The target is a response regulator from Paraburkholderia, possibly a single domain of it: MREKSVRTKTVCVIDDELAIRQSTMAMARSLGYHAYAFACAEDFLTSGVPERIDCLVCDIQMSGMSGTALLSHMRTLGEVVPFIFVSGHVTAHDHLVISRYDAPLLEKPIEPDELAALLVTILGTP

The starting design was an antibody Fv: VH: QVQLQQSGPRLVRPSQTLSLTCAISGDSISNVFAFWSWIRQSPSRGLEWLGRTVYARRWRNDYAVSVKSRITVNPDTSRNQFTLQLNSVTPEDTALYYCARLIFPNDISGFDYWGQGTLVTVSS VL: QSALTQPASVSGSPGQSITISCTGTSSDIGLSWLVSWYQQHPDKAPKVLLYDVSERASGVSSRFSGSKSGNTASLTISGLQAEDQADYHCSSFDRSGRAVFGGGTKLTVL

Here is the predicted structure of the unmutated complex.
Amino acid sequence: MREKSVRTKTVCVIDDELAIRQSTMAMARSLGYHAYAFACAEDFLTSGVPERIDCLVCDIQMSGMSGTALLSHMRTLGEVVPFIFVSGHVTAHDHLVISRYDAPLLEKPIEPDELAALLVTILGTP
Amino acid sequence: QVQLQQSGPRLVRPSQTLSLTCAISGDSISNVFAFWSWIRQSPSRGLEWLGRTVYARRWRNDYAVSVKSRITVNPDTSRNQFTLQLNSVTPEDTALYYCARLIFPNDISGFDYWGQGTLVTVSS
Amino acid sequence: QSALTQPASVSGSPGQSITISCTGTSSDIGLSWLVSWYQQHPDKAPKVLLYDVSERASGVSSRFSGSKSGNTASLTISGLQAEDQADYHCSSFDRSGRAVFGGGTKLTVL
């Protein structure tokens, strides 16, 4: 039986804390995905790499552009890339944006098994 | 202070191309938080969004369905400006044309700066 | 084609409060927080008054307030003044991220 080749999915991580960027990337890679990380929304938006993104794992509380602002920005572009939000604090405004787009939210500190389960649900098993 | 300064011809013949320019001062056309937009206004249609360009990982354009087959919005990074081209115009394209910046400051979005407006008449 | 519906005109006397409605669908108003309001005096470009339903732009008087209920957003002007006489436009975004505008409301201060 011939096995069909499956494209490796790509996860982008946006968080201003280096330790979180590194641990989230490592976990995504251990699941078999490609992973890239950015310290802020501006760095992500100015970068041309990666060209393809299948999921964003994004902190809400960031300087410049918040994670929910980035979601709204990308949806205004017509982008449909799934978001997983990570946060220690969520405002009423943030809940409205999350609810409009039905984006999952994980509270910090991140439980690795919860994030992994969400990634597999969104992206499928590599 | 951000200013949007419009230029271009005010009279265009039917079937020709309407071309307008919007020069930006006080901001960069490559500002990733901003969408650079064209909006027109007429008594019969009110304000009508036409399209925009924005830099988000690459240059991204989108246009209103009603004009999509005839419109192009082009950024010019070297002159810090953007243009509107509307092909095959008819008298129904007679309107007051504005350029505007759509901005996302801290989870807020809206058209915060507008050009002065250019009244374009399409007539023989 | 999904124009937002505004009354063509409203009027009020100095010192009164008036409300301008903006009605759309669930996709552009009901479930959206991206509703904005613009004031336009004759022969001038529109000027943003409110972002995101209710957030006043810098330098805009607290006499201007906004709200939303169901598929209708509202702009309220309290303590009406002569300089408030202008056209008022609402705006939101459809599900594809394209801007939509209301037809505009002419406010007359009597």
């Amino acid at each position: 039986m011939r096995e069909k080749s499956v494209r490796t999915k790509t996860v982008c991580v946006i968080d201003d804390e280096l330790a979180i960027r590194q641990s989230t990337m490592a976990m995504a890679r251990s699941l078999g995905y490609h992973a890239y990380a950015f310290a802020c929304a501006e760095d992500f938006l100015t970068s041309g790499v990666p060209e393809r993104i299948d999921c964003l794992v994004c902190d809400i509380q960031m300087s410049g552009m918040s994670g929910t602002a980035l979601l709204s920005h990308m949806r205004t572009l017509g982008e449909v890339v799934p978001f997983i939000f990570v946060s220690g604090h969520v405002t009423a405004h943030d809940h409205l944006v999350i609810s409009r787009y039905d984006a999952p939210l994980l509270e910090k500190p991140i439980e690795p098994d919860e994030l992994a389960a969400l990634l597999v649900t969104i992206l499928g098993t590599p | 202070q951000v200013q949007l300064q419009q230029s271009g011809p005010r009279l265009v013949r039917p079937s020709q191309t309407l071309s307008l320019t919007c020069a930006i001062s006080g901001d960069s056309i490559s500002n990733v938080f901003a969408f650079w937009s064209w909006i027109r206004q007429s008594p019969s249609r009110g304000l009508e969004w036409l399209g925009r360009t924005v830099y988000a990982r690459r240059w991204r354009n989108d246009y209103a369905v009603s004009v999509k087959s005839r419109i192009t919005v082009n950024p010019d990074t070297s002159r810090n400006q953007f243009t509107l081209q509307l092909n095959s115009v008819t008298p129904e394209d007679t309107a007051l044309y504005y350029c505007a910046r759509l901005i996302f400051p801290n989870d807020i979005s809206g058209f915060d700066y507008w050009g002065q407006g250019t009244l374009v008449t399409v007539s023989s | 084609q999904s124009a937002l519906t505004q009354p063509a005109s409203v009027s009020g006397s100095p010192g009164q409060s008036i409300t301008i409605s903006c009605t759309g669908t669930s996709s552009d108003i009901g479930l959206s927080w991206l509703v904005s309001w613009y004031q336009q005096h004759p022969d001038k470009a529109p000027k943003v008054l409110l972002y995101d339903v209710s957030e006043r732009a810098s330098g805009v008087s607290s006499r201007f307030s906004g709200s939303k209920s169901g598929n209708t957003a509202s702009l309220t002007i309290s303590g009406l003044q002569a300089e408030d006489q202008a056209d008022y436009h609402c705006s939101s975004f459809d599900r594809s991220g394209r801007a939509v505008f209301g037809g505009g409301t002419k406010l007359t201060v009597l």

Residues are numbered sequentially along each chain, not by an antibody scheme. Every structure and outcome described here was computed, and none was measured.

The site covered two helical stretches of the target, around E42 to T46 and A69 to L77, and their neighboring loops. Heavy-chain V32, F33 and R57 met the first stretch, while heavy-chain F35 and F104 lay against the second. Heavy-chain R60 formed a salt bridge with target E79, and light-chain CDR-L1 reached target H93, V97 and R100.

## Heavy-chain V32T / light-chain W33N

The first variant combined heavy-chain V32T with light-chain W33N and was expected to be a weaker binder than the start. The valine had rested against target E42, L45 and T46, and the tryptophan against target H93 and V97. Both replacements were more polar and may have given up useful packing, but the variant could not be placed reliably on the target. The start remained the best design so far.

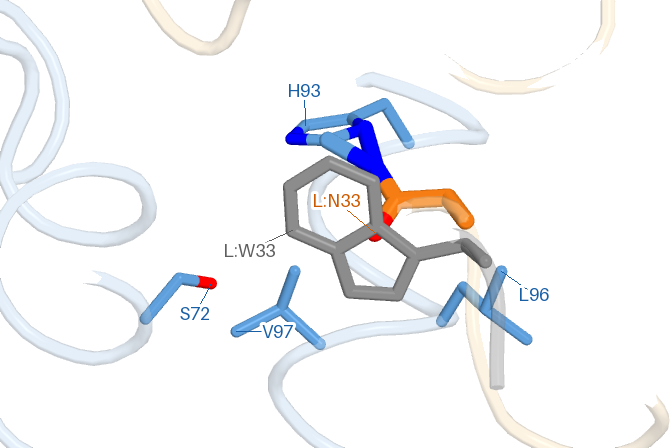
Light-chain W33N near target S72, H93, L96 and V97, with the old side chain in gray, the new one in orange and target residues in blue. Here and below, any dashes link polar atoms that lie close in one sampled model; the description keeps to bonds found in a majority of the models.

## Heavy-chain R52V

Heavy-chain R52V, in CDR-H2, was predicted to be very damaging and was dropped. The arginine had only grazed target T76 and L77, and the valine variant had no trustworthy binding arrangement. Such light contact did not explain so large a loss.

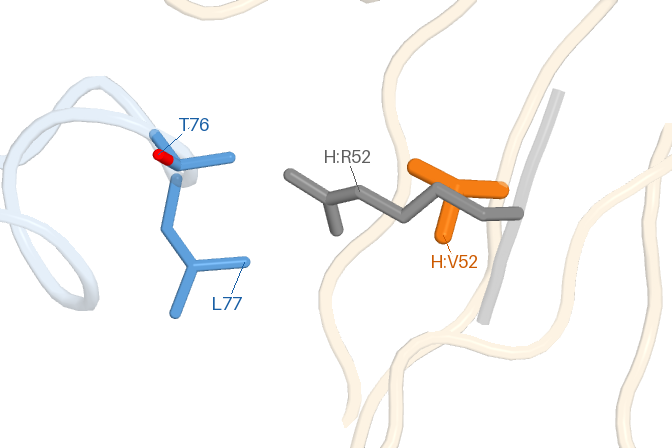
Heavy-chain R52V beside target T76 and L77.

## Heavy-chain F33R / light-chain L31Y

Together, heavy-chain F33R and light-chain L31Y were predicted to boost binding greatly. The phenylalanine had lain against target E42 and M65. Arginine kept the M65 contact, added target G64 and formed a salt bridge with E42, giving that acidic residue a charged partner. The light-chain tyrosine only brushed target R75, and the leucine's backbone hydrogen bond to target R100 was gone.

Elsewhere, heavy-chain R57 gained a salt bridge with target E79, while packing against target A69 and V97 was lost. Charge pairing at E42 is a plausible cause of the gain, though neither change was tested alone. Both were carried forward.

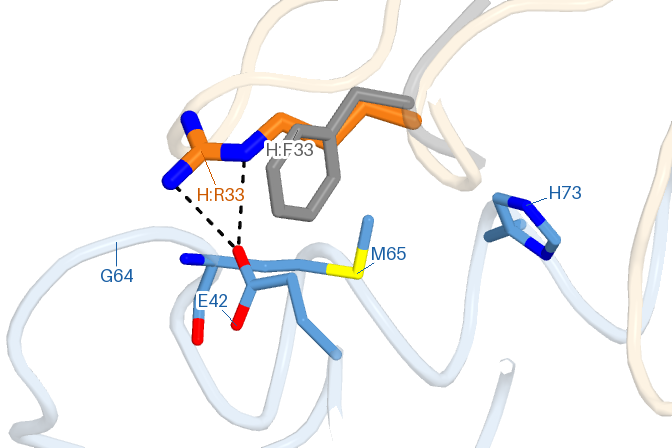
Heavy-chain F33R among target E42, G64, M65 and H73.

## Heavy-chain F35G/R57K

Against the new best design so far, heavy-chain F35G/R57K was computed to be highly unfavorable. The phenylalanine had covered target H73, T76 and L77. The arginine had lain along target F44 and L45, with a backbone hydrogen bond to L45 and its salt bridge to E79. Glycine removes a side chain, and lysine keeps the charge without arginine's flat, hydrogen-bonding tip. With no dependable model of the complex, the loss could not be assigned to either change, and neither was kept.

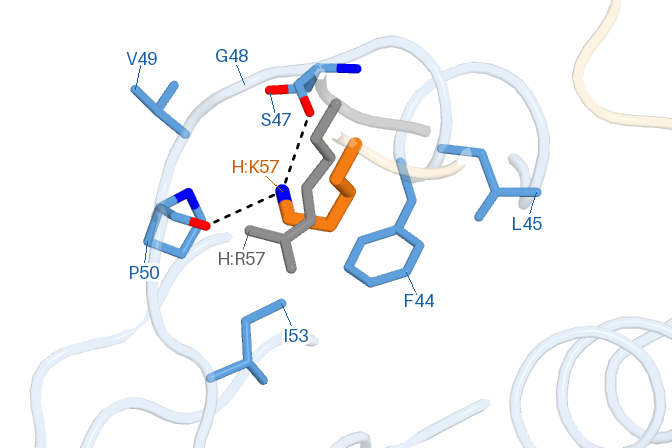
Heavy-chain R57K near target F44, L45, P50 and I53.

## Light-chain G97Q

Light-chain G97Q was predicted to diminish binding sharply and was set aside. This CDR-L3 glycine had sat just within reach of target R75 and T76. Glutamine pressed against both, but heavy-chain A56 lost its contact with target L77. The added bulk may have shifted the fit, or the loop may have needed glycine's flexibility.

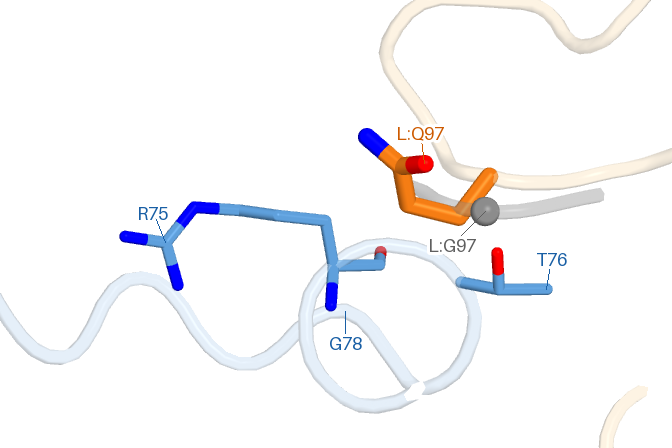
Light-chain G97Q next to target R75, T76 and G78.

## Heavy-chain F35T

Heavy-chain F35T was predicted to be tolerated, coming out about level with the best design so far. The ring's packing against target H73, T76 and L77 shrank to a faint contact with H73. Heavy-chain A56 also left target L77, and heavy-chain D107 lost a hydrogen bond to target T68. The ring was apparently dispensable despite its contacts, but threonine offered no gain, so phenylalanine stayed.

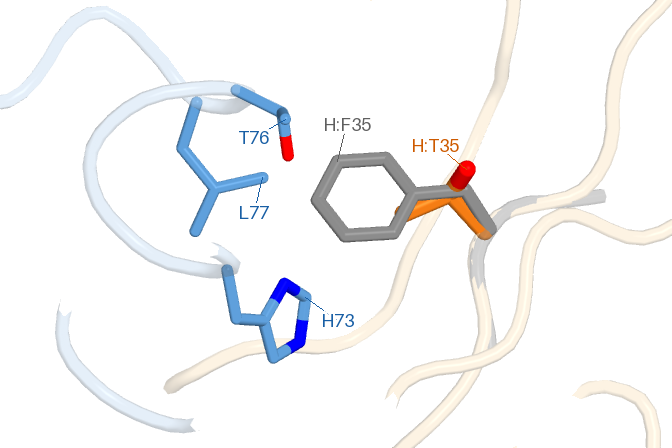
Heavy-chain F35T facing target H73, T76 and L77.

## Light-chain A57P/S96D

The light-chain pair A57P/S96D was predicted to be advantageous and became the best design so far. Position 57, in CDR-L2, had no lasting target contact before or after. Position 96, in CDR-L3, skimmed target R75 through G78 with either residue, and heavy-chain D107 lost its hydrogen bonds to target S66 and T68. The contacts did not account for the gain. Proline might have stiffened its loop, or aspartate might have been attracted to target R75.

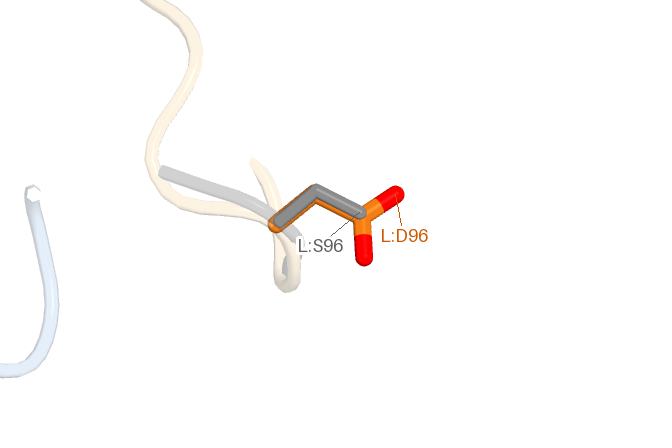
Light-chain S96D, with no target residue close enough to be drawn.

## Heavy-chain R60Y / light-chain D96S

A variant with heavy-chain R60Y and the light-chain reversal D96S was expected to be a much weaker binder. Tyrosine still lay against target L77, but a hydrogen bond replaced the salt bridge to target E79, which paired with heavy-chain R58 instead. The restored serine only grazed target T76. Heavy-chain A56 came away from target L77, as did light-chain W33 and L34 from target R100 and S72. Either lost charge could have mattered, and both changes were discarded.

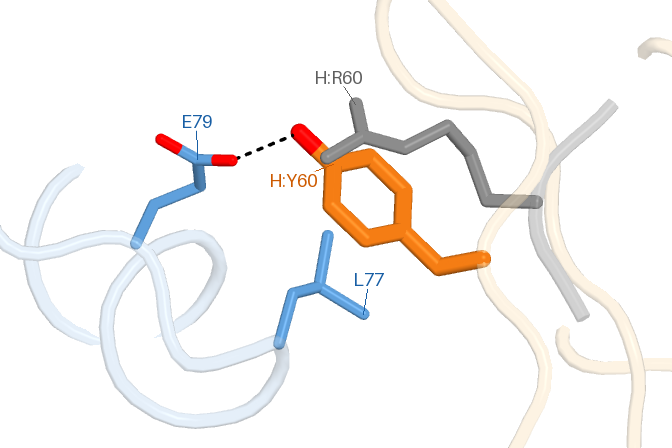
Heavy-chain R60Y beside target L77 and E79.

## Heavy-chain R57I

On its own, heavy-chain R57I was computed to be strongly unfavorable. Isoleucine preserved the packing against target F44 and L45 and the backbone hydrogen bond with L45, and it also reached target G48. It could not reproduce arginine's hydrogen bond to the backbone of target P50. This suggests that the position needs a long side chain with a polar or charged end as well as packing. Arginine was retained.

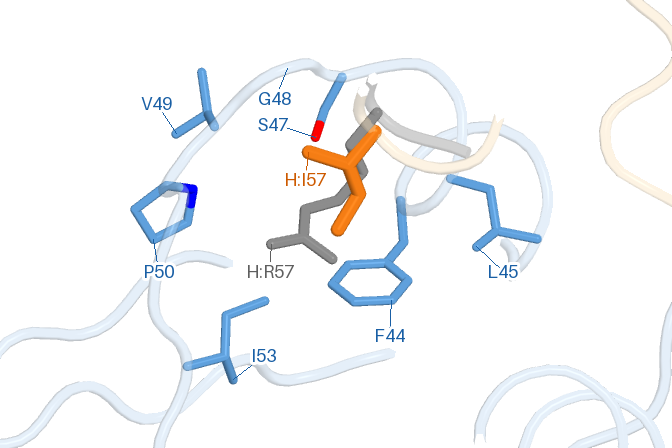
Heavy-chain R57I against target F44, L45, G48 and P50.

## Heavy-chain L102T

Heavy-chain L102T, in CDR-H3, was predicted to be severely damaging and went no further. Leucine had made only marginal contact with target T76, and threonine made no consistent contact. Around it, heavy-chain F104 lost target T76, light-chain L34 lost target S72, and heavy-chain V54 replaced A56 against target L77. The leucine may have supported the loops that touch the target.

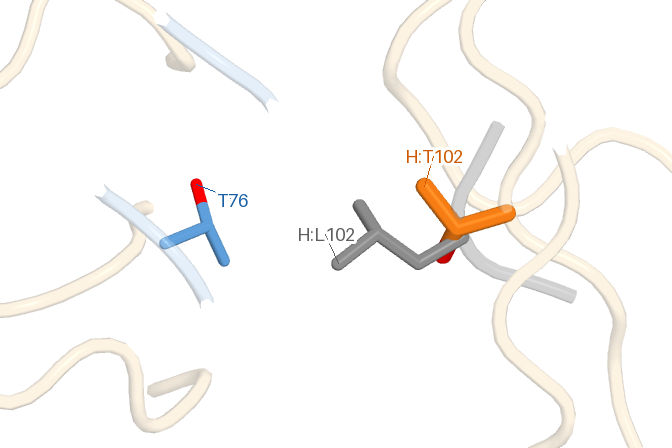
Heavy-chain L102T near target T76.

## Heavy-chain R60A

The single change heavy-chain R60A was predicted to diminish binding and was not kept. Arginine had packed against target L77 and paired with target E79, whereas alanine scarcely reached L77. The result points to a contribution from this arginine's length, its charge or both.

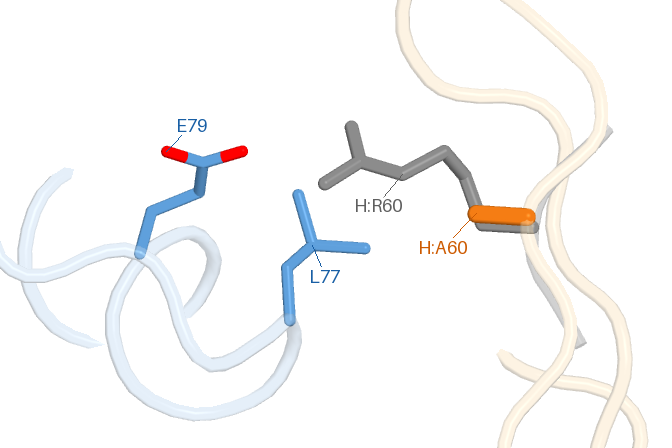
Heavy-chain R60A with target L77 and E79.

## Heavy-chain P105S

Heavy-chain P105S was computed to be favorable and joined the best design so far. Proline had lightly touched target A69, and serine did the same with target G64 and A69. The larger difference was next door, where heavy-chain N106 gained a hydrogen bond to the backbone of target M62, a backbone-to-backbone bond with G64 and packing against M65. Removing proline's constraint probably let CDR-H3 settle against this target loop.

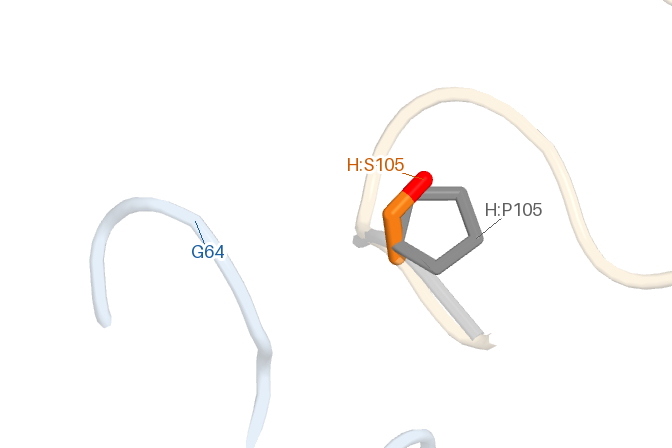
Heavy-chain P105S near target G64.

## Heavy-chain F104V / light-chain L34G

Combining heavy-chain F104V with light-chain L34G was predicted to diminish binding greatly. The phenylalanine had spanned target S72, H73 and T76, and valine fell short of T76. Glycine gave up the leucine's contact with target S72. Heavy-chain V32, R33 and N106 also lost contacts with target T46, E42 and M62, respectively. Shrinking both side chains seems to have loosened the wider interface, and the variant was dropped.

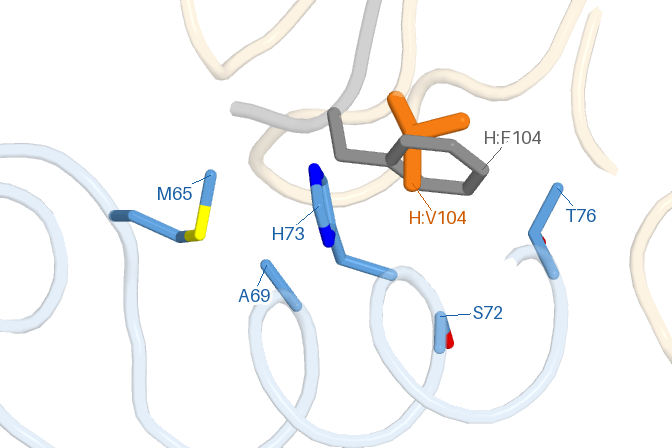
Heavy-chain F104V over target A69, S72, H73 and T76.

## Heavy-chain R57I/F104E

The heavy-chain R57I/F104E variant was expected to be a far weaker binder and was rejected. The arginine had contacted target F44, L45, S47 and I53 and bonded to the P50 backbone, while the phenylalanine had covered target S72, H73 and T76. The new complex was too uncertain to read. Isoleucine had already fared poorly alone, so any added cost of putting a charge in place of the ring was unknown.

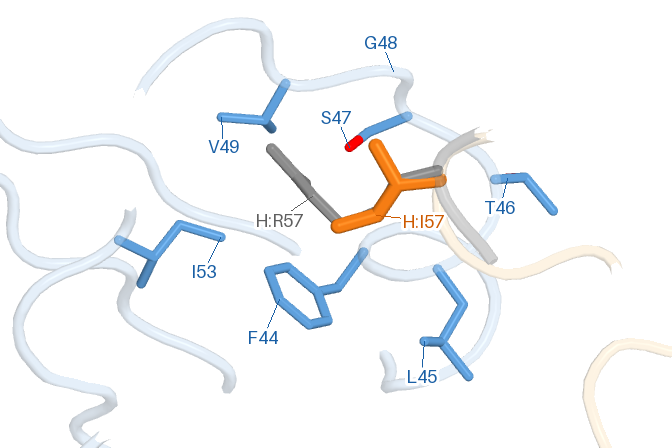
Heavy-chain R57I near target F44, L45, S47 and I53.

## Heavy-chain V32W / light-chain L34Y

Heavy-chain V32W with light-chain L34Y was computed to be very unfavorable. Tryptophan kept the valine's contacts, adding a hydrogen bond to target E42 and packing against target M65. Tyrosine lost the leaucine-style fit against target S72 and only brushed target R100. Meanwhile heavy-chain R33, R57 and N106 lost contacts with target E42, I53 and M62, respectively. The larger rings may have displaced their neighbors, and neither was carried forward.

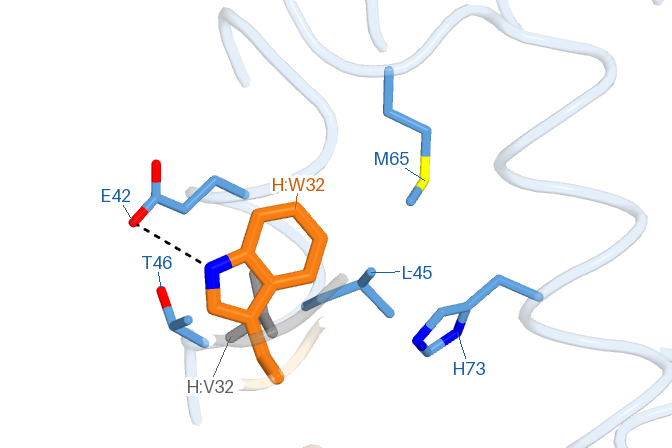
Heavy-chain V32W among target E42, L45, T46, M65 and H73.

## Heavy-chain N106D / light-chain W33D

Pairing heavy-chain N106D with light-chain W33D was predicted to be damaging. The asparagine had bonded to the target backbone at M62, G64 and S66 and packed against G64 and M65. Aspartate there made only a hydrogen bond to S66, perhaps because its side chain lacks asparagine's donor group. The light-chain aspartate kept the tryptophan's contact with target R100 and added a salt bridge, but the pair was not adopted.

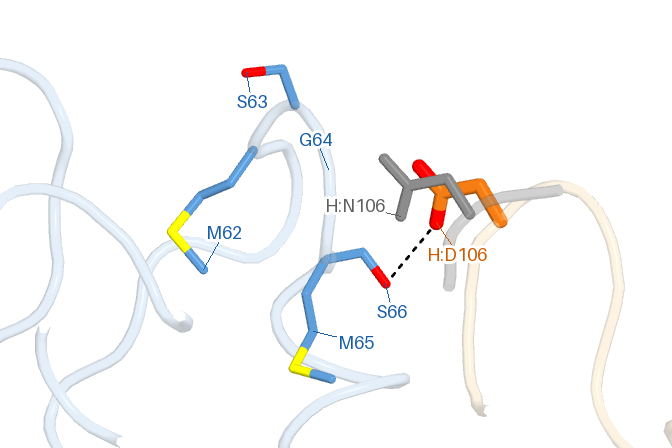
Heavy-chain N106D along the target loop from M62 to S66.

## The resulting design

The best design overall carried heavy-chain F33R/P105S and light-chain L31Y/A57P/S96D: VH: QVQLQQSGPRLVRPSQTLSLTCAISGDSISNVRAFWSWIRQSPSRGLEWLGRTVYARRWRNDYAVSVKSRITVNPDTSRNQFTLQLNSVTPEDTALYYCARLIFSNDISGFDYWGQGTLVTVSS VL: QSALTQPASVSGSPGQSITISCTGTSSDIGYSWLVSWYQQHPDKAPKVLLYDVSERPSGVSSRFSGSKSGNTASLTISGLQAEDQADYHCSSFDRDGRAVFGGGTKLTVL

It was expected to be a much stronger binder than the start, and its interface was modelled with confidence.

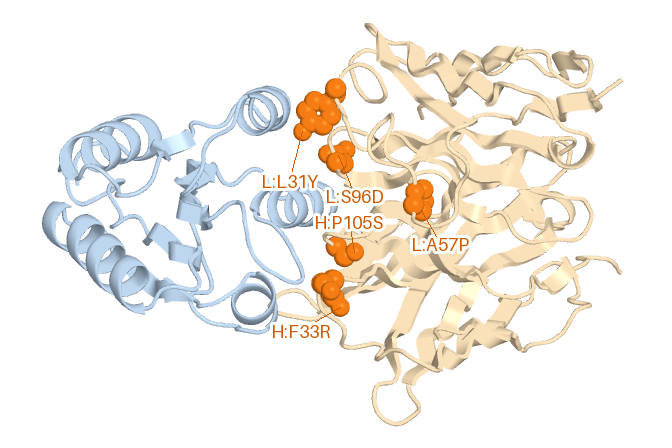
The whole final complex, with the target in pale blue, the binder in pale orange and the side chains that differ from the start as orange spheres.

## What this target wants

The predictions favor heavy-chain arginines at 33, facing target E42, at 60, facing target E79, and at 57, reaching past target F44 and L45 to the P50 backbone. They also favor keeping heavy-chain R52, which bonded to the backbone of target T76 in the final model. In CDR-H3, they favor leucine at 102 and serine over proline at 105, with asparagine at 106 to meet the target's M62 to S66 loop.

Along the helices, the preferred designs kept hydrophobic packing from heavy-chain V32 and F104 and light-chain L34. The evidence for these, as for heavy-chain R33 and N106 and light-chain Y31, W33, P57 and D96, came only from paired changes. Heavy-chain 35 accepted either phenylalanine or threonine.

The predictions argue against replacing heavy-chain R52, R57 or R60, putting a bulky residue at light-chain G97, or resizing the hydrophobic side chains at heavy-chain 32 and 104 and light-chain 34, even when a replacement makes new contacts of its own.